# Substitutions in an antibody Fv designed against a Bola-like protein

The target was a Bola-like protein from the yeast family Saccharomycetaceae. The site lay mainly on its β-strands and adjoining loops, where hydrophobic side chains sat among polar and charged ones.

Target sequence: MILPLRWPVQRAATRFVRAGLRLYSVTAEESMIHEKLSKALQPKRLQVVDISGGCGSMFAIEVSSEKFKGLSIVKQHKLVNEILKDDIPRWHGLQLRTKAE

Starting Fv: VH: EVQLVESGGGLVQPGGSLRLSCAASGFTFREFIMHWVRQAPGKGLEWVAVIITKVDIPAYADSVKGRFTISADTSKNTAYLQMNSLRAEDTAVYYCARGRGRNSTIIGYWGQGTLVTVSS VL: DIQMTQSPSSLSASVGDRVTITCRASQDISNKLAWYQQKPGKAPKLLIYSASSLQSGVPSRFSGSGSGTDFTLTISSLQPEDFATYYCQQHYGFPFTFGQGTKVEIK

In silico complex, binder last:
């Protein structure tokens, strides 16, 4: 379902947005995971993408956070896995990129 | 019209390197996942790699991990496969492929393929 | 890794025949299976995704069924242009493995 929306503040990412149309959408699970990671990590960059075509079964996540400083990549990934421990069992794949910022 | 045109195949010695390119047109490149799939002469299809273009995150088959690197340049609408430490068993036609829909890993469209021959 | 096993490896059939190709996954993959057709010298073409969803532009004589571990591609009335090799692929999880292929010959 497409609802009428205006996007005055996102002209760089949605330059061609028209009234009542969205040029991109976020699934409910993408939004929930994004919120959970935002609260836990206060990230400078965060993108959460359902790569299963909306089925909620495979995800790709990019996240950068100052909370990763001093951690090896393995430990950064373990921190994300701990935050998402109740979600990951539902998934059949997770591709994760973390960065200390 | 979705178009995928591979280039960069050729003859290379074992241990050598080669970079394949996949020039894409007819769609918003950043919104679609790109794959490489190969087919050895007379053999079946083998999935090689994927790049989740929107977040620039790759994944690989075990047979190529550590030797191959998939990448994407959204400013050029091009995906790449950097192949290092090539072996005879890497000889194949390499296909570039695009996801069926936005952010989907289901392969929907294929290029014509480019031949890579690794021989001593 | 999820192994995909196709059966038969090859078959011969006459124009108008009903042809059935099977694909078995080594674990439950829900409905996350695609079928591809490849003609000699050509790139593969998507026929079916999500076990039973027909890709746009694919003739309705092609259908897919199955869930879990056992999947079937059916051609209801074989046409001369259906001479090809058919591959299943799971899209359930990385790595996205293919079956070994089924060659269909028109006779």
């Amino acid at each position: 379902m497409i609802l009428p929306l205006r996007w005055p503040v996102q002209r760089a990412a949605t330059r061609f947005v028209r009234a009542g149309l969205r040029l991109y959408s976020v699934t409910a699970e993408e939004s929930m995971i994004h919120e959970k990671l935002s609260k836990a990590l206060q990230p400078k960059r965060l993108q959460v993408v359902d790569i299963s075509g909306g089925c909620g079964s495979m995800f790709a996540i990019e996240v950068s956070s100052e909370k990763f400083k001093g951690l090896s990549i393995v430990k950064q990934h373990k921190l994300v896995n701990e935050i998402l421990k109740d979600d990951i069992p539902r998934w059949h794949g997770l591709q994760l990129r973390t960065k200390a910022e | 019209e979705v178009q995928l045109v591979e280039s960069g195949g050729g003859l290379v010695q074992p241990g050598g390197s080669l970079r394949l390119s996949c020039a894409a047109s007819g769609f918003t490149f950043r919104e679609f996942i790109m794959h490489w799939v190969r087919q050895a002469p007379g053999k079946g299809l083998e999935w090689v790699a994927v790049i989740i273009t929107k977040v620039d995150i790759p994944a690989y088959a075990d047979s190529v991990k550590g030797r191959f690197t998939i990448s994407a340049d959204t400013s050029k609408n091009t995906a790449y496969l950097q192949m290092n430490s090539l072996r005879a068993e890497d000889t194949a036609v390499y296909y570039c492929a695009r996801g069926r829909g936005r952010n989907s890993t289901i392969i929907g469209y294929w290029g014509q393929g480019t031949l890579v021959t690794v021989s001593s | 890794d999820i192994q995909m096993t196709q059966s038969p490896s090859s078959l011969s059939a006459s124009v108008g025949d009903r042809v059935t190709i099977t694909c078995r996954a080594s674990q439950d993959i829900s409905n996350k299976l695609a079928w591809y057709q490849q003609k000699p010298g050509k790139a593969p073409k998507l026929l079916i995704y999500s076990a039973s969803s027909l890709q746009s532009g694919v003739p309705s004589r092609f259908s897919g069924s199955g869930s879990g571990t056992d999947f079937t591609l059916t051609i209801s009335s074989l046409q001369p242009e259906d001479f090809a090799t058919y591959y299943c692929q799971q899209h359930y999880g990385f790595p996205f493995t293919f079956g070994q292929g089924t060659k269909v010959e028109i006779k």

All structures, and all effects on binding, were computed from predictions of the complex rather than measured. Residues are numbered sequentially along each chain, not by an antibody scheme, and binder residues are marked VH or VL. Each round modified the best design so far, called the template.

## 1. VH R30L and VH K54Q

The VH R30L and VH K54Q variant showed essentially unchanged predicted binding. VH R30, in CDR-H1, had only grazed target Q47, and leucine found no steady partner. In CDR-H2, VH K54 had brushed target Q47 and V49, whereas glutamine packed against target Y24 and V49 and made a backbone hydrogen bond with Q47. These added contacts brought no net advantage, and the starting design remained the template.

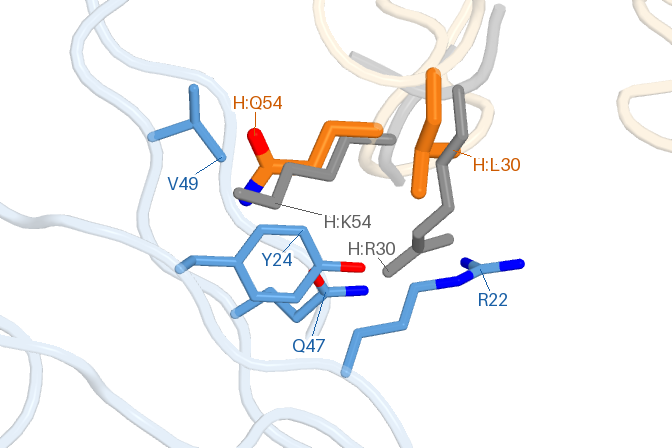
VH K54Q and VH R30L are shown with old side chains in gray, new ones in orange, and target R22, Y24, Q47 and V49 in blue. Throughout, dashed lines are the polar contacts of just the one model drawn; some don't hold up in repeat predictions, and the text doesn't count them.

## 2. VH V55S and VL F94L

With VH V55S and VL F94L, the Fv was predicted to bind far less readily. VH V55, in CDR-H2, had rested against target Q47 and E62 and made a backbone hydrogen bond with R97. VL F94, in CDR-L3, had contacted target I51 and Q95. The variant could not be placed reliably and was dropped. Both substitutions reduced nonpolar surface, which may have loosened the packing.

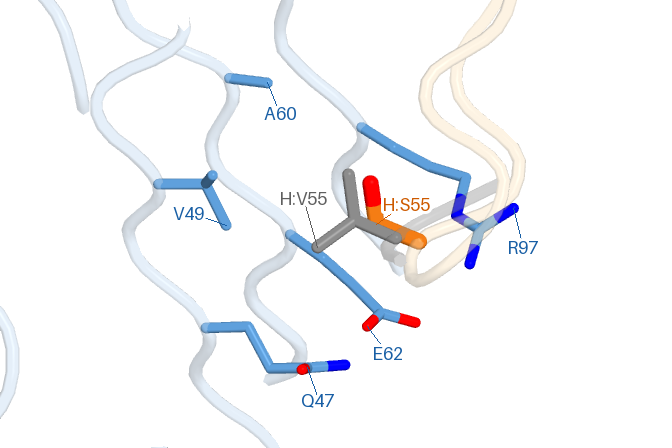
VH V55S is overlaid on the template pose near target Q47, E62 and R97.

## 3. VH D56E and VH P58H

For VH D56E with VH P58H, the prediction was much weaker binding. In CDR-H2, VH D56 had formed a salt bridge and a backbone hydrogen bond with target R97, while VH P58 had scarcely reached target Q95. No dependable pose emerged, and neither substitution was kept. Because glutamate preserved the charge, its extra length or the loss of proline's rigidity was a more plausible cause.

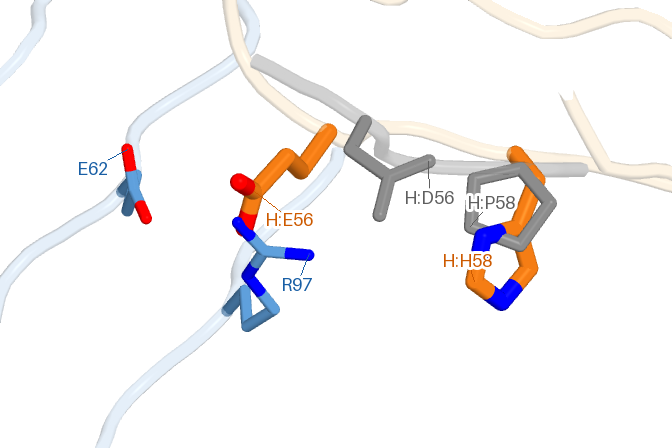
VH D56E and VH P58H are overlaid on the template pose with target E62 and R97.

## 4. VH R30K and VH K54L

Computed against the template, VH R30K with VH K54L was unfavorable for binding. VH K30 lost arginine's marginal contact with target Q47, and VH L54, like the lysine before it, only skimmed target Q47 and V49. VH R102, in CDR-H3, gained packing against target Y24. These small changes did not explain the decline, and the template was retained.

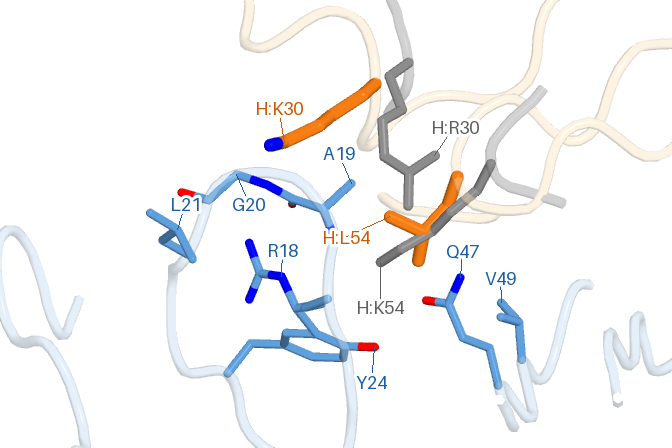
VH K54L and VH R30K are shown with target A19, Y24, Q47 and V49.

## 5. VH K54Q and VH T105V

The VH K54Q and VH T105V variant showed better predicted binding and became the template. In place of lysine's glancing contacts, VH Q54 hydrogen-bonded to target Q47 and packed against V49. In CDR-H3, VH V105 gave up threonine's side-chain hydrogen bond to the backbone of target I51, but kept the packing and the backbone-to-backbone bond. VL F94 also gained contact with target M58. An amide probably suited target Q47, and valine the hydrophobic target I51, but neither substitution was tested alone.

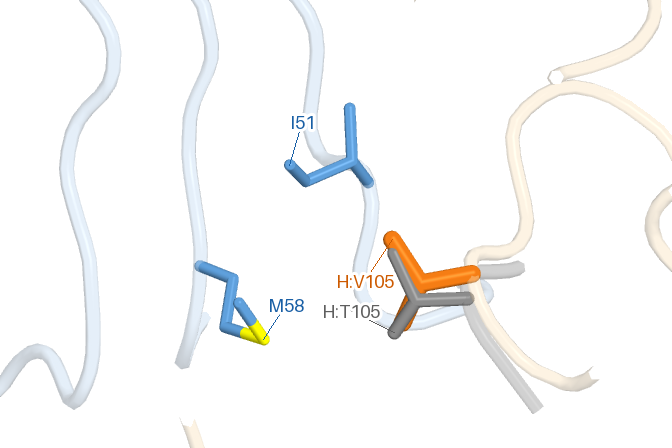
VH T105V is shown with target I51 and M58.

## 6. VH E31V and VL F96L

With VH E31V and VL F96L, the Fv was expected to bind more readily, and both were carried forward. VH E31, in CDR-H1, had lightly touched target Y24, and VL F96, in CDR-L3, had lain against target M58. Neither replacement made a steady contact. However, VH I52 now packed against target Q95, and VL K32 against target H92, suggesting an indirect benefit from the way the loops settled.

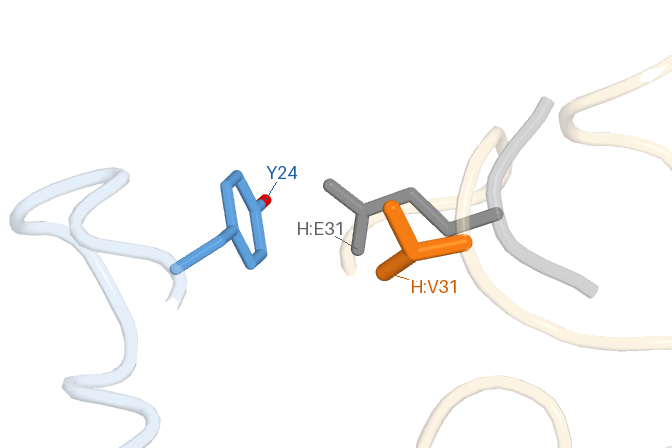
VH E31V is shown with target Y24.

## 7. VH D56E and VH S104V

For VH D56E with VH S104V, modelled binding was far poorer, and the pair was discarded. VH D56 had held its salt bridge and backbone hydrogen bond with target R97, while VH S104, in CDR-H3, had grazed target I51 and G53. The variant had no reliable pose. The parallel with round 3 cast suspicion on the glutamate, although the branched valine could also have disturbed its loop.

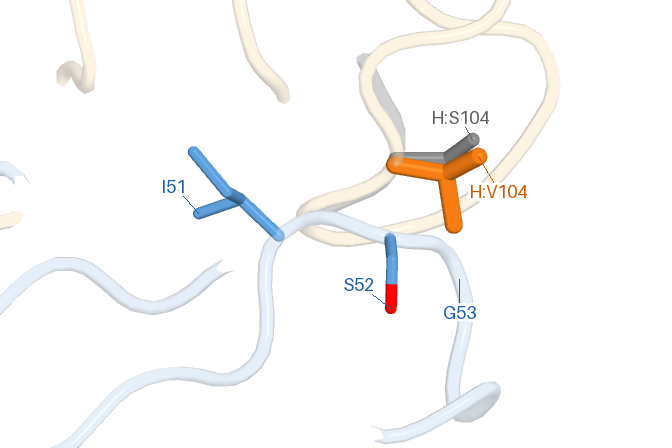
VH S104V is overlaid on the template pose near target I51, S52 and G53.

## 8. VL Y92V and VL F94Y

Relative to the template, the computed effect of VL Y92V with VL F94Y on binding was strongly negative. In CDR-L3, VL V92 still met target H92, as tyrosine had. VL Y94 kept phenylalanine's contacts with target M58 and Q95 and added a hydrogen bond to Q95, but lost I51. The pose shifted, and VL K32 lost its packing against target H92. The new bond apparently did not offset these changes, and the template stood.

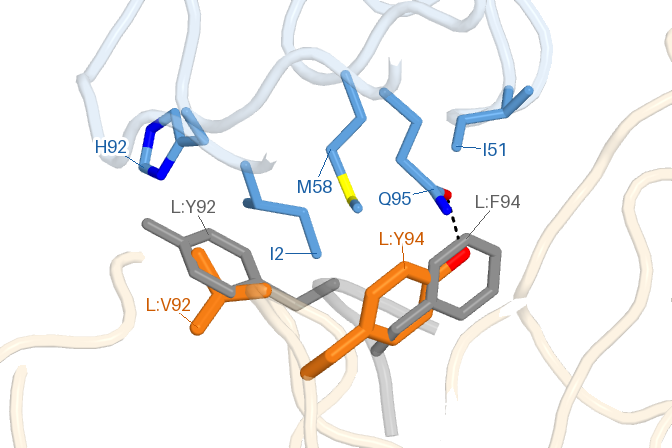
VL F94Y and VL Y92V are shown with target I51, M58, H92 and Q95.

## 9. VH I57N and VH R102N

The VH I57N and VH R102N variant showed much poorer predicted binding and was set aside. VH I57, in CDR-H2, had lain along target strand residues Q95, L96 and R97, whereas VH R102 had only brushed target Y24 and S25. No trustworthy pose was obtained. Replacing a well-packed isoleucine with a polar amide seemed the likelier cause, though the effects were not separated.

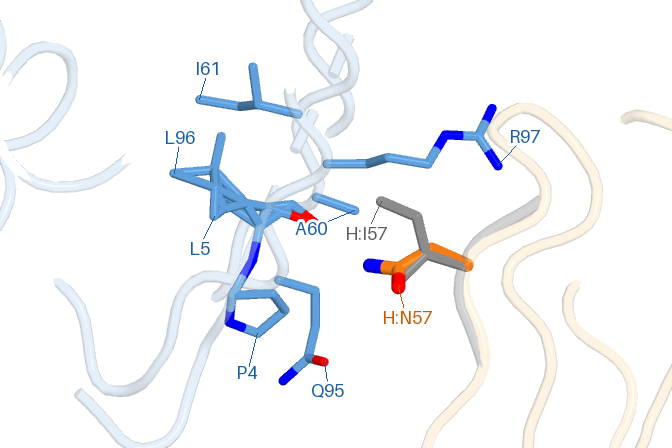
VH I57N is overlaid on the template pose near target Q95, L96 and R97.

## 10. VH I52R and VH I57V

Carrying VH I52R and VH I57V, the Fv was predicted to bind far less readily, and neither was adopted. VH I52, in CDR-H2, had covered target I51, A60 and Q95, while VH I57 had contacted target Q95 through R97. The variant's position was uncertain. A long, charged arginine was probably ill suited to that largely nonpolar patch, and the shorter valine may have reduced packing further.

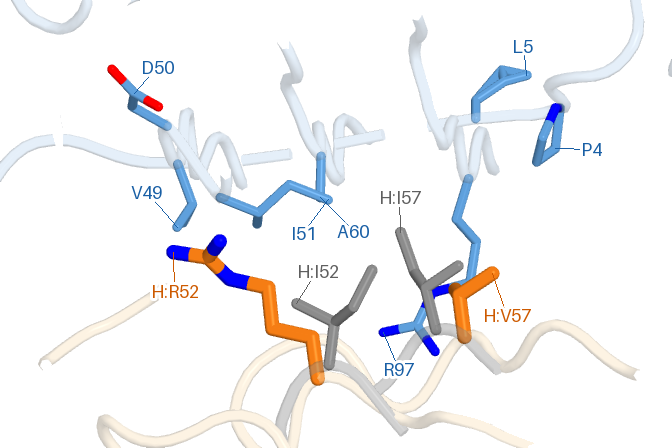
VH I52R and VH I57V are overlaid on the template pose near target V49, I51, A60 and R97.

## 11. VH R30L and VH D56K

For VH R30L with VH D56K, the prediction was stronger binding, and this variant became the template. VH R30 had lacked a steady partner, but leucine packed against target A19. VH T28 and VH V31 reached the same alanine, and VH T28 hydrogen-bonded to target Y24. Meanwhile, VH K56 only grazed target R97, having lost aspartate's salt bridge and backbone hydrogen bond.

The new nonpolar contacts of CDR-H1 may have outweighed that loss. VH L30 had made no such contact in round 1, so its role appeared to depend on the surrounding sequence.

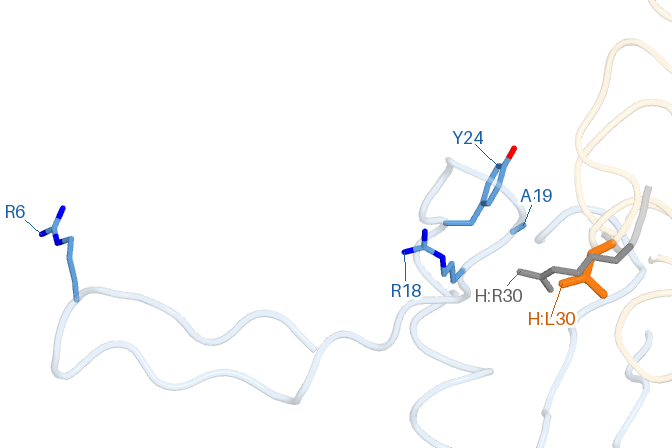
VH R30L is shown with target R18, A19 and Y24.

## 12. VL G93R and VL F94L

Computed against the template, VL G93R with VL F94L was about neutral for binding and was not retained. VL G93, in CDR-L3, had skimmed target M58, whereas arginine hydrogen-bonded to the backbone of target H92. VL L94 kept contact with target Q95 but lost I51 and M58, and VH V31 lost target A19. The polar gain may have balanced the reduced packing.

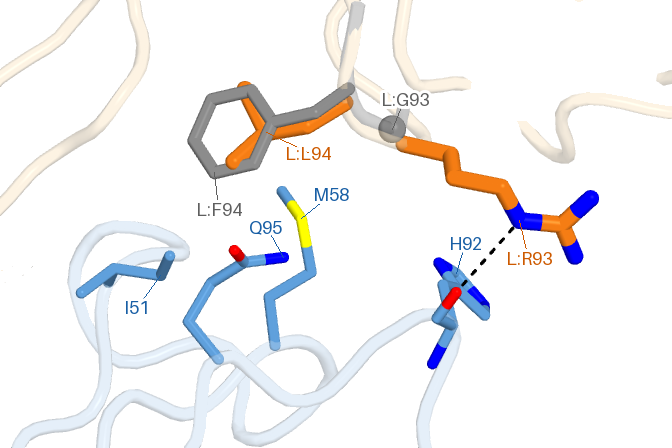
VL F94L and VL G93R are shown with target I51, M58, H92 and Q95.

## 13. VH I57N and VL Y92F

The VH I57N and VL Y92F variant showed far weaker modelled binding, leaving the template unchanged. VH I57 had packed along target Q95, L96 and R97, and VL Y92 against target H92, but the variant could not be positioned with confidence. Since phenylalanine removed only a hydroxyl, the asparagine shared with round 9 was the more probable cause.

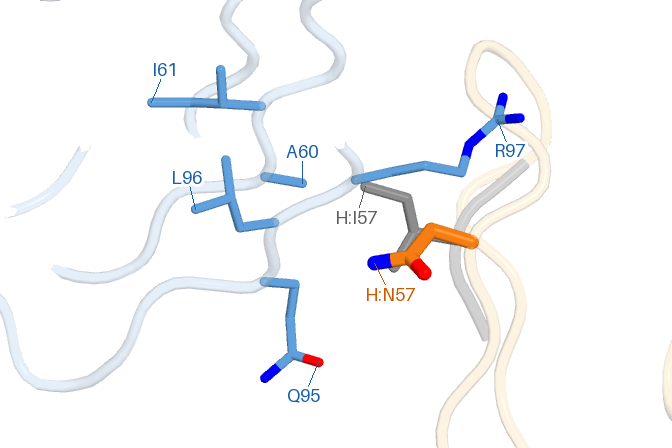
VH I57N is overlaid on the template pose with target A60, I61, Q95, L96 and R97.

## 14. VH I33L and VL G93R

With VH I33L and VL G93R, the Fv was expected to bind much less readily, and the pair was dropped. VH I33, in CDR-H1, had rested on target I51, but the pose moved and leucine met target M32 instead. VL R93 grazed target V26 and A28, where glycine had grazed M58. VH T28 and VH L30 lost target A19, and the VH T28 hydrogen bond to target Y24 disappeared. As VL G93R had been tolerated in round 12, the shape of isoleucine may have helped set the pose.

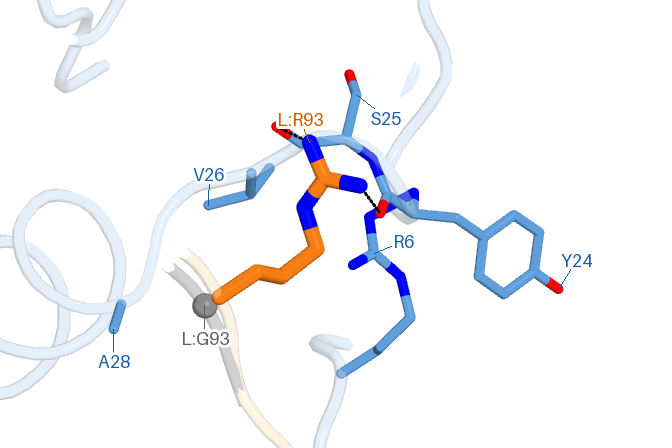
VL G93R is shown near target Y24, V26 and A28, with the template overlaid on the variant's pose.

## 15. VH N103Y and VL Y92N

For VH N103Y with VL Y92N, predicted binding fell sharply, and the template was kept. VH N103, in CDR-H3, had packed against target V49, and VL Y92 against target H92. No reliable pose was found. Crowding by the new tyrosine, loss of the ring beside the histidine, or both could have been responsible.

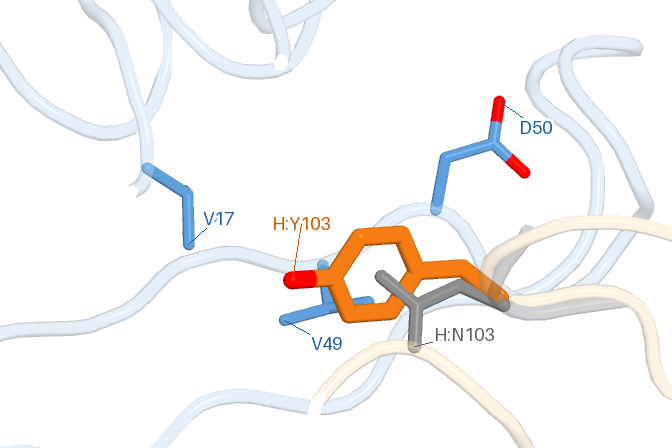
VH N103Y is overlaid on the template pose near target V17, V49 and D50.

## 16. VH I57L and VL F94W

Relative to the template, the computed effect of VH I57L with VL F94W on binding was negative, and neither was kept. VH L57 retained isoleucine's contacts with target Q95, L96 and R97. VL W94 still covered target I51 and M58, but exchanged packing against Q95 for a hydrogen bond. VH P58 gained a backbone hydrogen bond with target Q95, and VL Y92 a hydrogen bond to target H92. The contacts offered no clear reason for the decline.

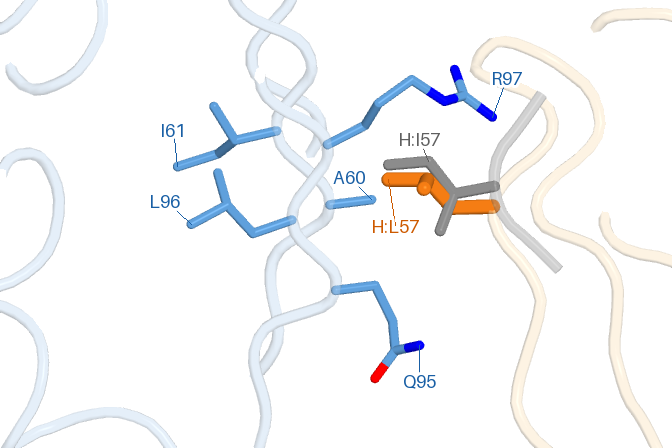
VH I57L is shown with target A60, I61, Q95, L96 and R97.

## The resulting design and the target's preferences

The best design came from round 11 and carried VH R30L, E31V, K54Q, D56K and T105V, together with VL F96L. Its predicted binding was far better than that of the starting Fv, and its interface was modelled with confidence.

Final Fv: VH: EVQLVESGGGLVQPGGSLRLSCAASGFTFLVFIMHWVRQAPGKGLEWVAVIITQVKIPAYADSVKGRFTISADTSKNTAYLQMNSLRAEDTAVYYCARGRGRNSVIIGYWGQGTLVTVSS VL: DIQMTQSPSSLSASVGDRVTITCRASQDISNKLAWYQQKPGKAPKLLIYSASSLQSGVPSRFSGSGSGTDFTLTISSLQPEDFATYYCQQHYGFPLTFGQGTKVEIK

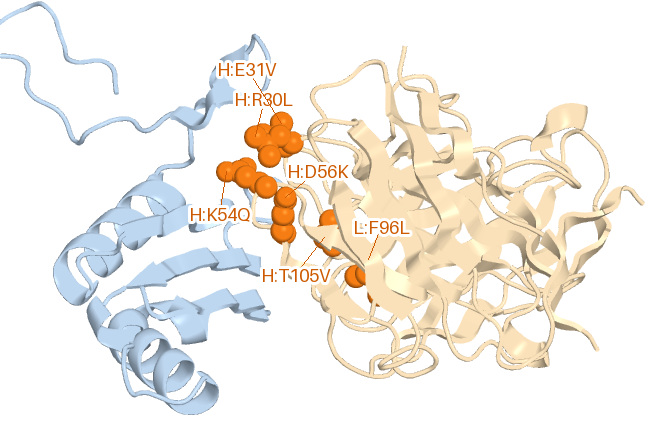
The whole final complex is shown with the target in pale blue, the Fv in pale orange, and side chains that differ from the start as orange spheres.

The predictions favored a hydrophobic center, with VH I33, VH I52 and VL F94 around target I51, and VH V105 bonded to its backbone. Beside it, the β-branched VH V55 lay against target Q47 and E62, and VH I57 along target Q95 through R97. At the edges, they favored aliphatic residues at VH 30 and 31 against target A19, and a neutral amide at VH 54 to bond with target Q47. VH T28 and VH R102 at target Y24, VH N103 at target V49, and VL K32 and VL Y92 at target H92 completed the interface.

Because substitutions came in pairs, preferences at single positions remained inferences. The predictions argued against polar or charged replacements at VH 52, 55 and 57, glutamate at VH 56, a bulky ring at VH 103, and smaller side chains at VL 92. Even exchanges of isoleucine for leucine at VH 33 or 57 accompanied poorer predicted binding. The salt bridge to target R97 was dispensable and added hydrogen bonds did not ensure a gain, so the predictions chiefly favored preserving the central nonpolar fit while extending contact at its rim.